Binding a WXG100 Protein with an Antibody Fv

The target is a WXG100 family type VII secretion target from Clostridia, possibly a single domain of it: MAIKSSPEVVRDMKSTIQKTVTSIQGIQQNVKGAMRSGASWNDAHGMQYQALMKRIAQLTQSPMATLIAAGPKLERLATALDRYGKVKF

The starting Fv, numbered sequentially along each chain, is: VH: QVQLRESGPGLVKPSQTLSLTCTVSGDSVTNPRYDWNWIRQRPGRGLEWIGYIYHNGFAVYNPSLRSRIAISLETAKNQLSLRLSSVSAADTAIYYCARELVVRIGNVDYDYIDFWGQGTLVTVSS VL: DIQMTQSPSSLSASVGDRVTITCRASHNVNSYLNWYQQKPGKAPKLLIYAASRLHSGVPSRFSGSGSRTDFTLTISSLQPEDFAAYYCQQSFPLTYTFGQGTRLEIK

The two are predicted to dock like this:
Amino acid sequence: MAIKSSPEVVRDMKSTIQKTVTSIQGIQQNVKGAMRSGASWNDAHGMQYQALMKRIAQLTQSPMATLIAAGPKLERLATALDRYGKVKF
Amino acid sequence: QVQLRESGPGLVKPSQTLSLTCTVSGDSVTNPRYDWNWIRQRPGRGLEWIGYIYHNGFAVYNPSLRSRIAISLETAKNQLSLRLSSVSAADTAIYYCARELVVRIGNVDYDYIDFWGQGTLVTVSS
Amino acid sequence: DIQMTQSPSSLSASVGDRVTITCRASHNVNSYLNWYQQKPGKAPKLLIYAASRLHSGVPSRFSGSGSRTDFTLTISSLQPEDFAAYYCQQSFPLTYTFGQGTRLEIK
């Protein structure tokens, strides 16, 4: 079994985060579409539907912002680990 | 046919709250085909999106400004508003309100800003 | 935030030239990419939506291409009235980001 280097592990984590961002984007797109397609449904059930979609959209925003911010940080870490591994004594 | 007019004080002191109103004529702020945006442009700089609000009152904000922004609809007056708290000189800009249209192409909804107000300059200065 | 990086920041070109402006997204935005033109002292106007679709009334010398992260605005034969700033804008899926802009000057 091959052991991945520290920069390689960090870049694999970055890749996983990018895939997760893509999945959350899909959820956000579906919820946005649902709010728009249900706009003319304005009885009590229609209002409950809008409230639910709004709540889901709200819940995705903080995780999305966190995941988007993590990629550049992980790339800076991986680069620093590359440089550390090249230090000679 | 639609017209958007930004209004509010042209001068705001540092640490105060910037308050703007956009009056919409020729269309309804509750029309589900449209979202209503605030966008600004600092002198000599590019466009910066502030946020938008849906007909149902759901607002989405620029994450870098989110803690200072409140956008709301005043449906009885057919207006939208922007409040930006704790302003500094960096908030000096031309502020635009803008209408965003949703179009369906196949099974996909696309959106774009199809109409802009003329903009209003807000200066933050002592 | 999804970052939108435009290149170049400014350029000068002659009437009749082919001009290309690029826009790169930090994350996939599918085809949710719009292009706007802003003339001095005026509000922006829409040119292109959905990466490649020409807005009504926009001259056919303007075209857009690209998807996911890499996008291009092309002016096939530059006209004097094309002196302006150009901005890309992503709208995928909830928060929006403008590129920093490209200033096009006519020689």
């Amino acid at each position: 079994m091959a052991i991945k280097s520290s920069p390689e592990v960090v870049r694999d984590m970055k890749s996983t985060i990018q895939k997760t961002v893509t999945s959350i984007q899909g959820i956000q797109q579906n919820v946005k579409g649902a709010m728009r397609s249900g706009a003319s449904w304005n009885d009590a059930h229609g209002m409950q539907y809008q409230a639910l979609m709004k709540r889901i959209a709200q819940l995705t925003q903080s995780p999305m912002a966190t995941l988007i911010a993590a990629g550049p940080k992980l790339e800076r870490l991986a680069t620093a680990l590359d440089r550390y591994g090249k230090v000679k004594f | 046919q639609v017209q958007l007019r930004e209004s509010g004080p042209g001068l705001v002191k540092p640490s105060q709250t910037l308050s703007l109103t956009c009056t919409v004529s020729g269309d309804s702020v509750t029309n589900p085909r449209y979202d209503w945006n605030w966008i600004r442009q600092r002198p000599g700089r590019g466009l910066e999106w502030i946020g938008y609000i849906y007909h149902n009152g759901f607002a989405v904000y620029n994450p870098s400004l989110r803690s200072r922004i409140a956008i709301s609809l005043e449906t009885a007056k057919n207006q939208l508003s922007l409040r930006l708290s704790s302003v500094s000189a960096a908030d000096t800009a031309i502020y635009y309100c803008a209408r965003e249209l949703v179009v369906r192409i196949g099974n996909v909804d696309y959106d774009y800003i199809d109409f802009w107000g003329q903009g209003t300059l807000v200066t933050v200065s002592s | 935030d999804i970052q939108m990086t435009q290149s170049p920041s400014s350029l000068s070109a002659s009437v009749g030239d082919r001009v290309t402006i690029t826009c790169r997204a930090s994350h996939n935005v599918n085809s949710y990419l719009n292009w706007y033109q802003q003339k001095p002292g005026k509000a922006p106007k829409l040119l292109i939506y959905a990466a490649s679709r020409l807005h009504s009334g926009v001259p056919s010398r303007f075209s857009g291409s690209g998807s996911r992260t890499d996008f291009t605005l092309t002016i096939s034969s530059l006209q004097p009235e094309d002196f302006a700033a150009y901005y890309c804008q992503q709208s995928f899926p909830l928060t929006y980001t403008f590129g920093q802009g490209t200033r096009l000057e006519i020689k």

All structures and effects described here are computed predictions, and none has been checked by experiment.

Candidate 1 combines VH F58Y and V60I in CDR-H2. F58 rests against target M35, K54, A57 and Q58, while V60 only grazes target Q61. The calculation disfavors the pair, and the starting design remains the template, the best design so far. No reliable binding pose emerges. The added hydroxyl may suit the largely nonpolar surroundings of F58 poorly, but the larger isoleucine could also be responsible.

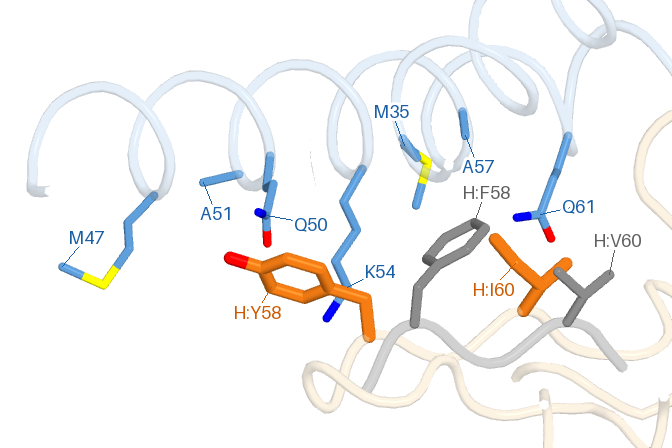
VH F58Y and V60I near target M35, K54, A57 and Q61, with old side chains in gray, new ones in orange and target residues in blue. In every panel, a dashed line is a polar contact in that particular model; the text goes by what most predictions agree on, which may be fewer bonds.

Candidate 2 carries VH D109N in CDR-H3, where the aspartate makes no lasting contact with the target. The mutation is predicted to be deleterious and is dropped. The model cannot place this Fv with confidence. Asparagine keeps the shape and removes the charge, but no lost contact explains the result.

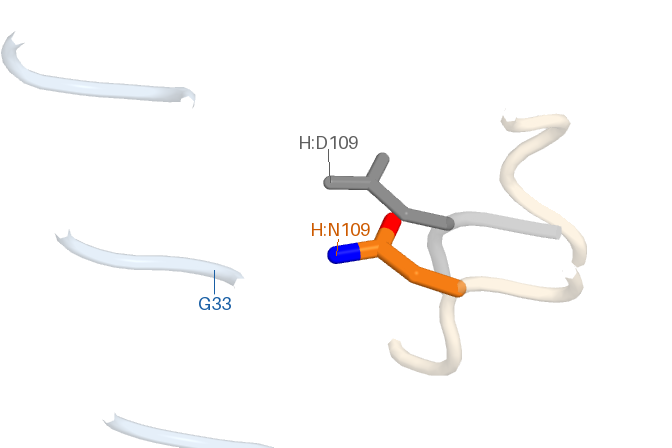
VH D109N near target G33.

Candidate 3 introduces VL F92H and L94K in CDR-L3. F92 lies against target Q25 and Q29, and L94 against Q28, all on a helix. The pair is expected to hurt badly, so the template stands. The binding geometry becomes uncertain. Both mutations replace hydrophobic side chains with polar ones, and the lysine may also be repelled by target K32, though their effects cannot be separated.

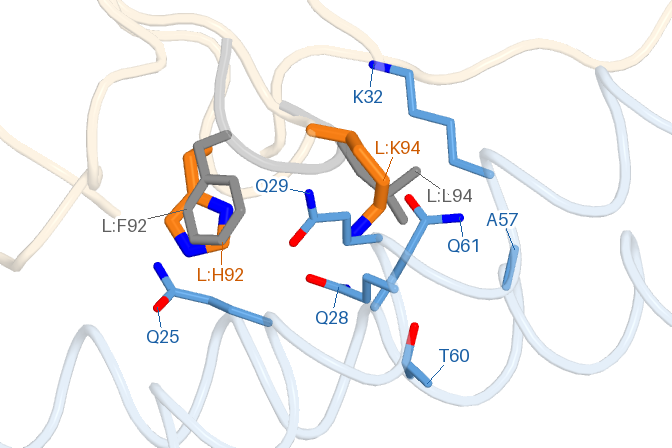
VL F92H and L94K, overlaid on the template's pose, with target Q25, Q28, Q29 and K32.

Candidate 4 makes VL Y96F, at a CDR-L3 tyrosine that just brushes target K32. It is disfavored by the calculation and set aside. No dependable pose is found. Since only the hydroxyl is removed, that group probably matters, perhaps as a polar partner for the lysine.

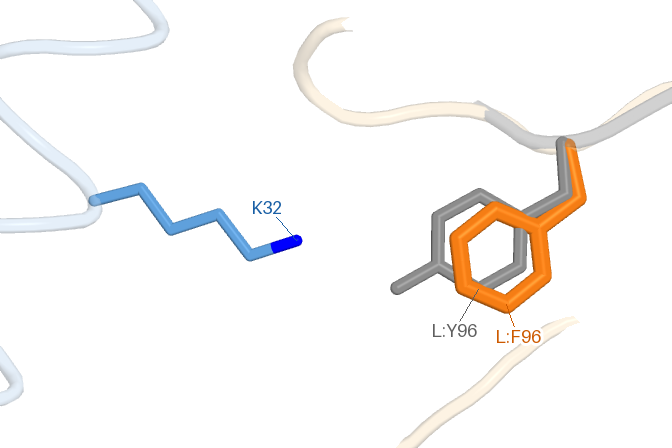
VL Y96F beside target K32.

Candidate 5 pairs VL S91E with P93S. S91 has only glancing contact with target K32, whereas P93 sits against Q25, Q28 and Q29 and hydrogen-bonds to K32 through its backbone. The combination is predicted to be very damaging and is discarded. The complex is too uncertain to read contacts from. Glutamate might crowd the space a serine occupies, or losing proline might loosen the loop; this candidate alone cannot say which.

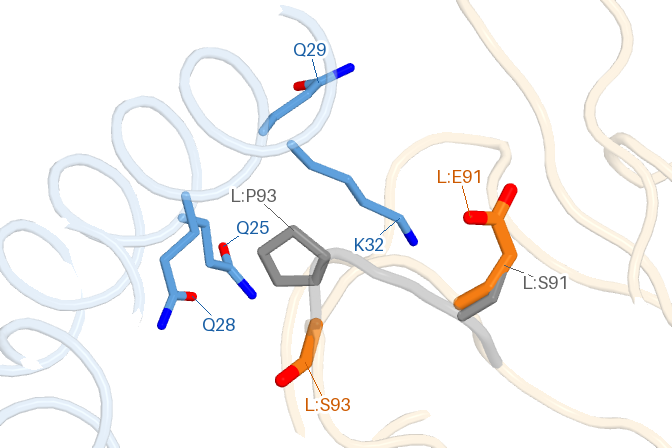
VL S91E and P93S, overlaid on the template's pose, with target Q25, Q28, Q29 and K32.

Candidate 6 joins VH V102T in CDR-H3 to VL N30G in CDR-L1. V102 leans on target R36, and N30 skims Q29. The calculation strongly disfavors the pair, and neither is kept. The Fv finds no well-defined position. Threonine puts a hydroxyl where a methyl group was, and glycine adds backbone flexibility, so either could be costly.

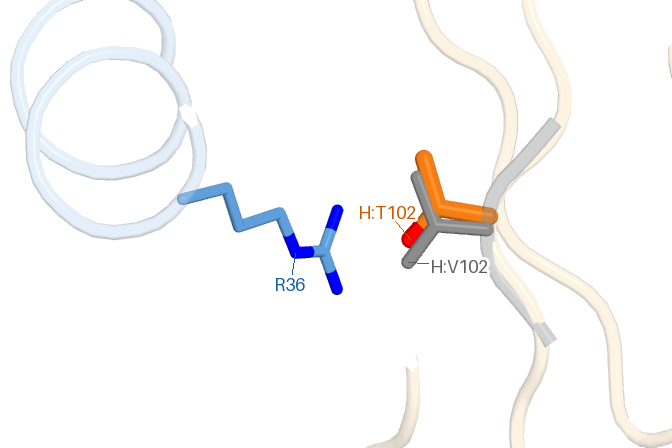
VH V102T, overlaid on the template's pose, beside target R36.

Candidate 7 has VH Y54F, at a CDR-H2 ring that contacts target M35. The mutation is predicted to be beneficial, and this design becomes the template. F54 now lies against K32 as well as M35, although the backbone hydrogen bond from VL N28 to target Q25 is lost. A ring without a hydroxyl probably fits better between a methionine and the hydrocarbon stem of a lysine.

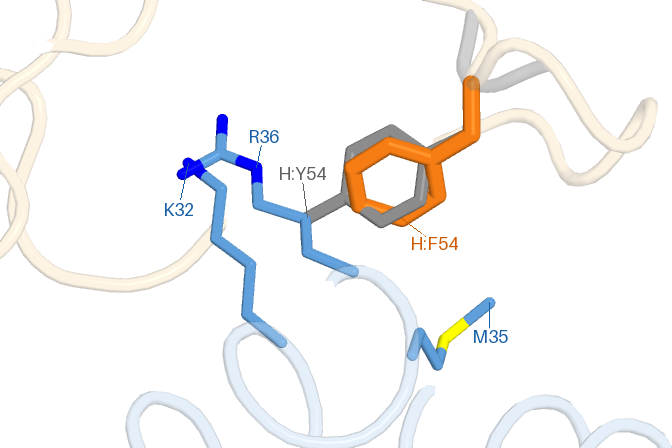
VH Y54F with target K32, M35 and R36.

Candidate 8 combines VH N56I in CDR-H2 with VL L94A. N56 hydrogen-bonds to target Q50, and L94 in this template touches Q28, K32 and A57. The pair is predicted to be highly deleterious and is not carried forward. No trustworthy pose results. Isoleucine cannot make the side-chain hydrogen bond, and alanine gives up most of leucine's surface, so both are plausible causes.

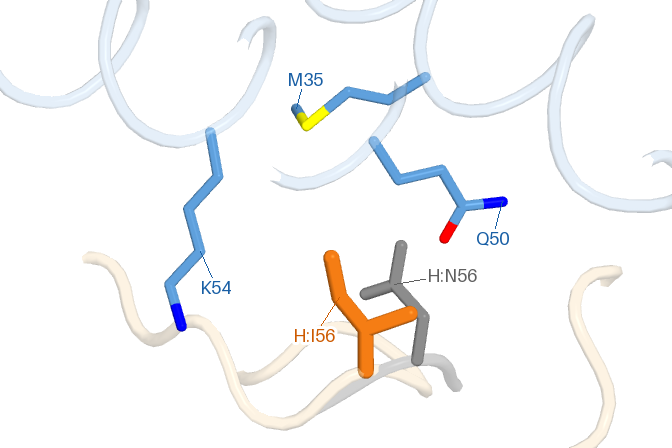
VH N56I with target M35, Q50 and K54.

Candidate 9 brings together VH V102F and VL T95A. V102 contacts target R36, while T95 in CDR-L3 has no persistent partner on the target. The calculation favors the pair, and both enter the template. F102 stays against R36, and A95 remains out of steady contact. Elsewhere, VH D109 gains a salt bridge to R36, VH R104 a hydrogen bond to target S37, and VH P32 a contact with target A39. An aromatic ring offers arginine a broad face and possibly a cation–π interaction, but T95A could also contribute by altering its loop.

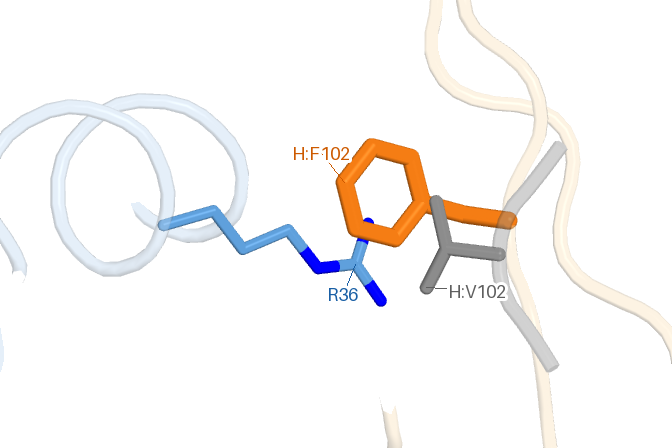
VH V102F beside target R36.

Candidate 10 carries VH N107K, at a CDR-H3 position in faint contact with target Q29. The mutation is predicted to be neutral, and the template is unchanged. The lysine finds no steady partner, and VL I2 loses its contact with target I68. Position 107 appears peripheral, with little to gain or lose from the added charge.

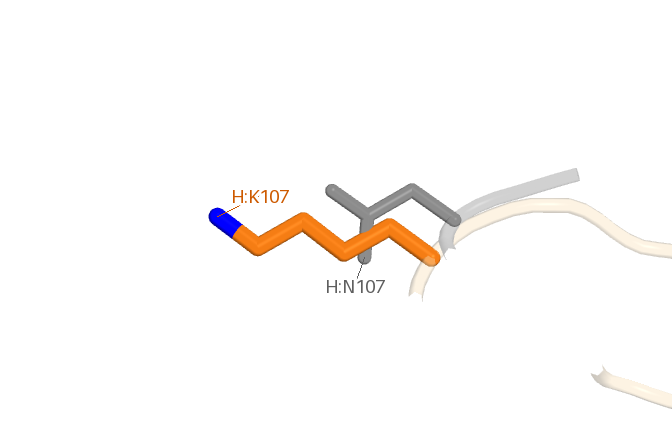
VH N107K, with no target residue close enough to be drawn.

Candidate 11 makes VL P93Q, replacing the proline that lies against target Q25, Q28 and Q29 and bonds to K32 through its backbone. It is predicted to be tolerated, without a gain, and is not adopted. Q93 hydrogen-bonds to target Q25 and rests on Q25 and M64. New backbone hydrogen bonds link VL N28 to Q25 and VL S91 and F92 to Q29. Against these, the proline's contacts with Q28, Q29 and K32 disappear, as do the VL Y32 hydrogen bond to Q29 and the VL I2 contact with I68. Gains and losses seem to cancel.

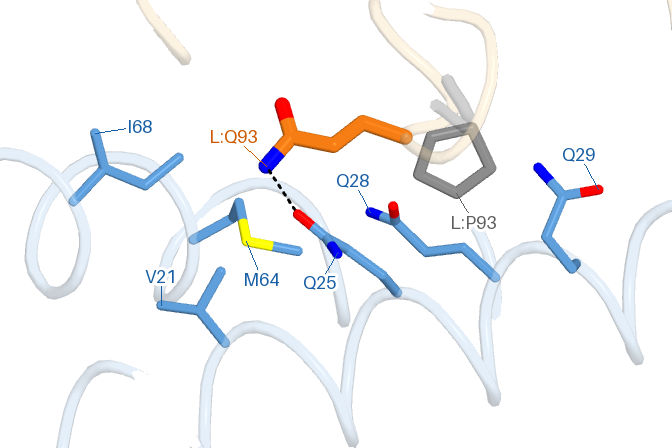
VL P93Q with target Q25, Q28, Q29 and M64.

Candidate 12 replaces the same proline with serine, VL P93S. This mutation is predicted to be advantageous and joins the template. S93 hydrogen-bonds to target Q25, and the same backbone bonds from VL N28, S91 and F92 appear, while the hydrogen bonds from VH R104 to S37 and VL Y32 to Q29 are lost. Removing proline probably lets the loop present its backbone to the glutamine-rich helix, and serine may allow this with less bulk than glutamine. The result also casts suspicion on S91E in candidate 5, although the template there was different.

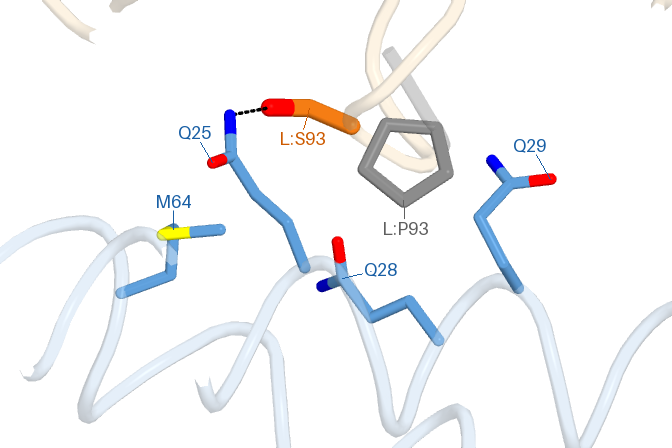
VL P93S with target Q25, Q28, Q29 and M64.

Candidate 13 combines VH D35L in CDR-H1 with VH D109R. Both aspartates form salt bridges with target R36. The calculation is indifferent to the pair, so the template keeps its aspartates. L35 lies against R36, R109 rests on target G33, and VH E100 forms a new salt bridge with R36. That substitute bridge and the new packing may offset the losses, suggesting that R36 can take its acidic partner from different positions.

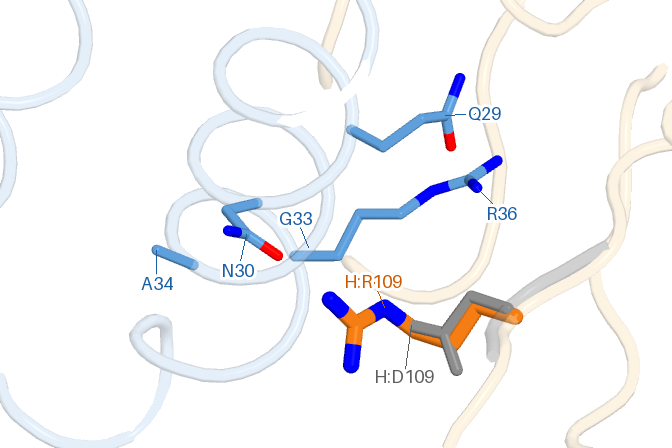
VH D109R with target Q29, G33 and R36.

Candidate 14 carries VH D109L alone, removing that residue's salt bridge with target R36. It is predicted to be severely damaging and is dropped. The leucine only grazes Q29, G33 and R36. VL F92 gains contact with target M64, but the salt bridge from VH E100 to K32 and the backbone bonds from VL N28 and S91 are lost. Charge alone is an incomplete explanation, given candidate 13. More likely, a hydrophobic side chain with little to pack against disturbs this polar region, with nothing to compensate.

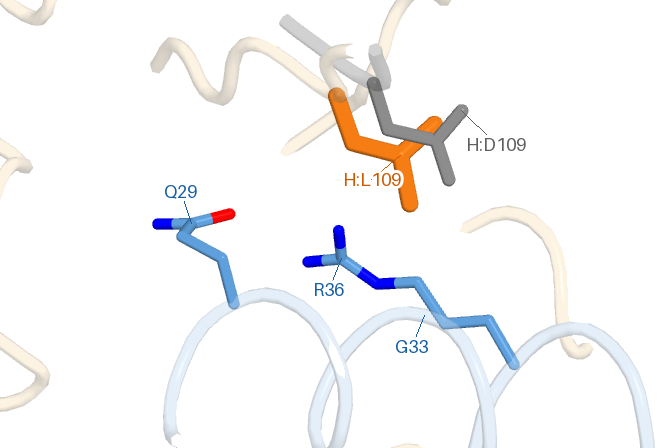
VH D109L with target Q29, G33 and R36.

Candidate 15 has VL H27Y in CDR-L1, where the histidine lies against target V21 and I68. The predicted effect is neutral, and the template stays. Tyrosine covers the same hydrophobic patch. VH P32 gains contact with R36, VH H55 bonds to the backbone of M35, and VL Y32 meets Q25, but the VH E100 bridge to K32 and the VL N28 and S91 backbone bonds disappear. The patch seems to accept either ring, with the other changes balancing out.

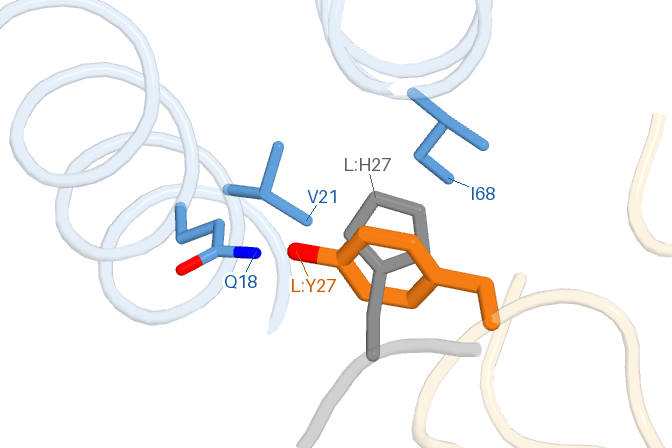
VL H27Y with target Q18, V21 and I68.

Candidate 16 pairs VH D109S with VL L94F. D109 bridges to target R36, while L94 touches Q28, A57 and Q61 and makes a backbone hydrogen bond to Q28. The pair is predicted to be tolerated but no better, and neither is retained. S109 merely brushes Q29, and the VH E100 bridge to K32 is lost. F94 keeps the leucine's contacts and adds K32. The larger ring may repay the lost salt bridges, or a small polar residue at 109 may simply cost less than leucine.

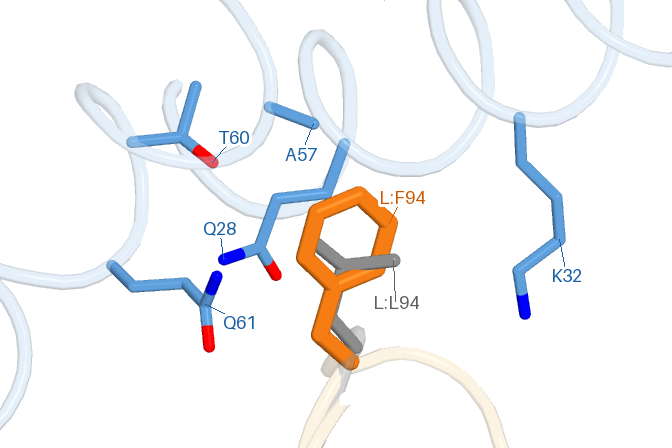
VL L94F with target Q28, K32, A57 and Q61.

Candidate 17 combines VH F102L with VL L94V. F102 lies against target R36, and L94 spans Q28, A57 and Q61. The pair is expected to hurt greatly and is discarded. The model settles on no reliable pose. Both side chains stay hydrophobic but shrink, which suggests that reach or aromatic character matters at one or both sites.

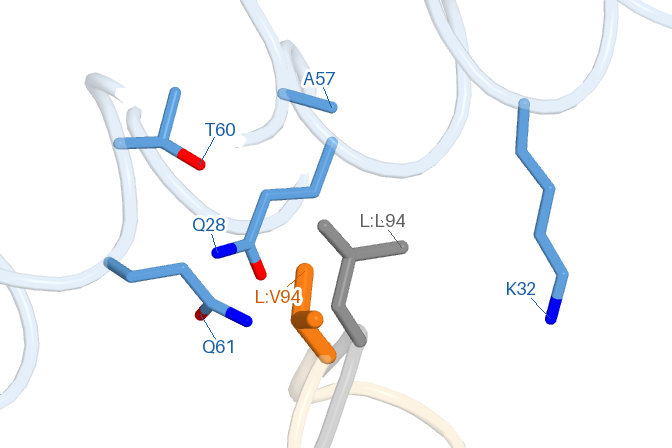
VL L94V, overlaid on the template's pose, with target Q28, K32, A57 and Q61.

The best design overall is candidate 12, which carries VH Y54F and V102F with VL P93S and T95A. The calculation favors it strongly over the start, though its predicted interface is only moderately certain. Its sequence is: VH: QVQLRESGPGLVKPSQTLSLTCTVSGDSVTNPRYDWNWIRQRPGRGLEWIGYIFHNGFAVYNPSLRSRIAISLETAKNQLSLRLSSVSAADTAIYYCARELFVRIGNVDYDYIDFWGQGTLVTVSS VL: DIQMTQSPSSLSASVGDRVTITCRASHNVNSYLNWYQQKPGKAPKLLIYAASRLHSGVPSRFSGSGSRTDFTLTISSLQPEDFAAYYCQQSFSLAYTFGQGTRLEIK

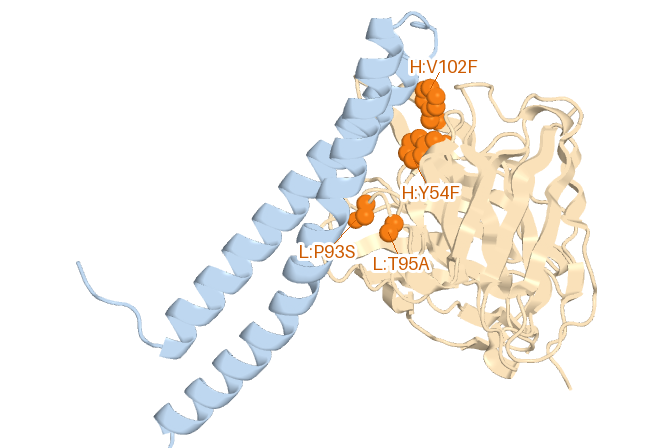
The whole final complex, with the target in pale blue, the Fv in pale orange and side chains that differ from the start as orange spheres.

For this mostly helical site, the predictions favor acidic and aromatic side chains around target K32 and R36. VH D35 and D109 pair with R36, E100 with K32, and D111 with both, while VL Y96 hydrogen-bonds to K32. Phenylalanine is preferred to tyrosine at VH 54, against K32 and M35. It also appears suitable at VH 102, against R36, and at VH 58, against M35, K54, A57 and Q58, although those positions change only alongside others. VH N56 supplies a polar partner for target Q50.

Along target Q25, Q28 and Q29, the predictions favor a small polar residue at VL 93, with VL N28, S91 and F92 offering backbone hydrogen bonds. VL 94 appears to need a large hydrophobic side chain such as leucine or phenylalanine, and VL 27 can cover target V21 and I68 with histidine or tyrosine.

The clearest things to avoid are leucine or asparagine at VH 109 and loss of the VL Y96 hydroxyl. Paired mutations give less certain warnings against glutamate at VL 91, histidine at VL 92, small or charged residues at VL 94, isoleucine at VH 56, and threonine or leucine at VH 102.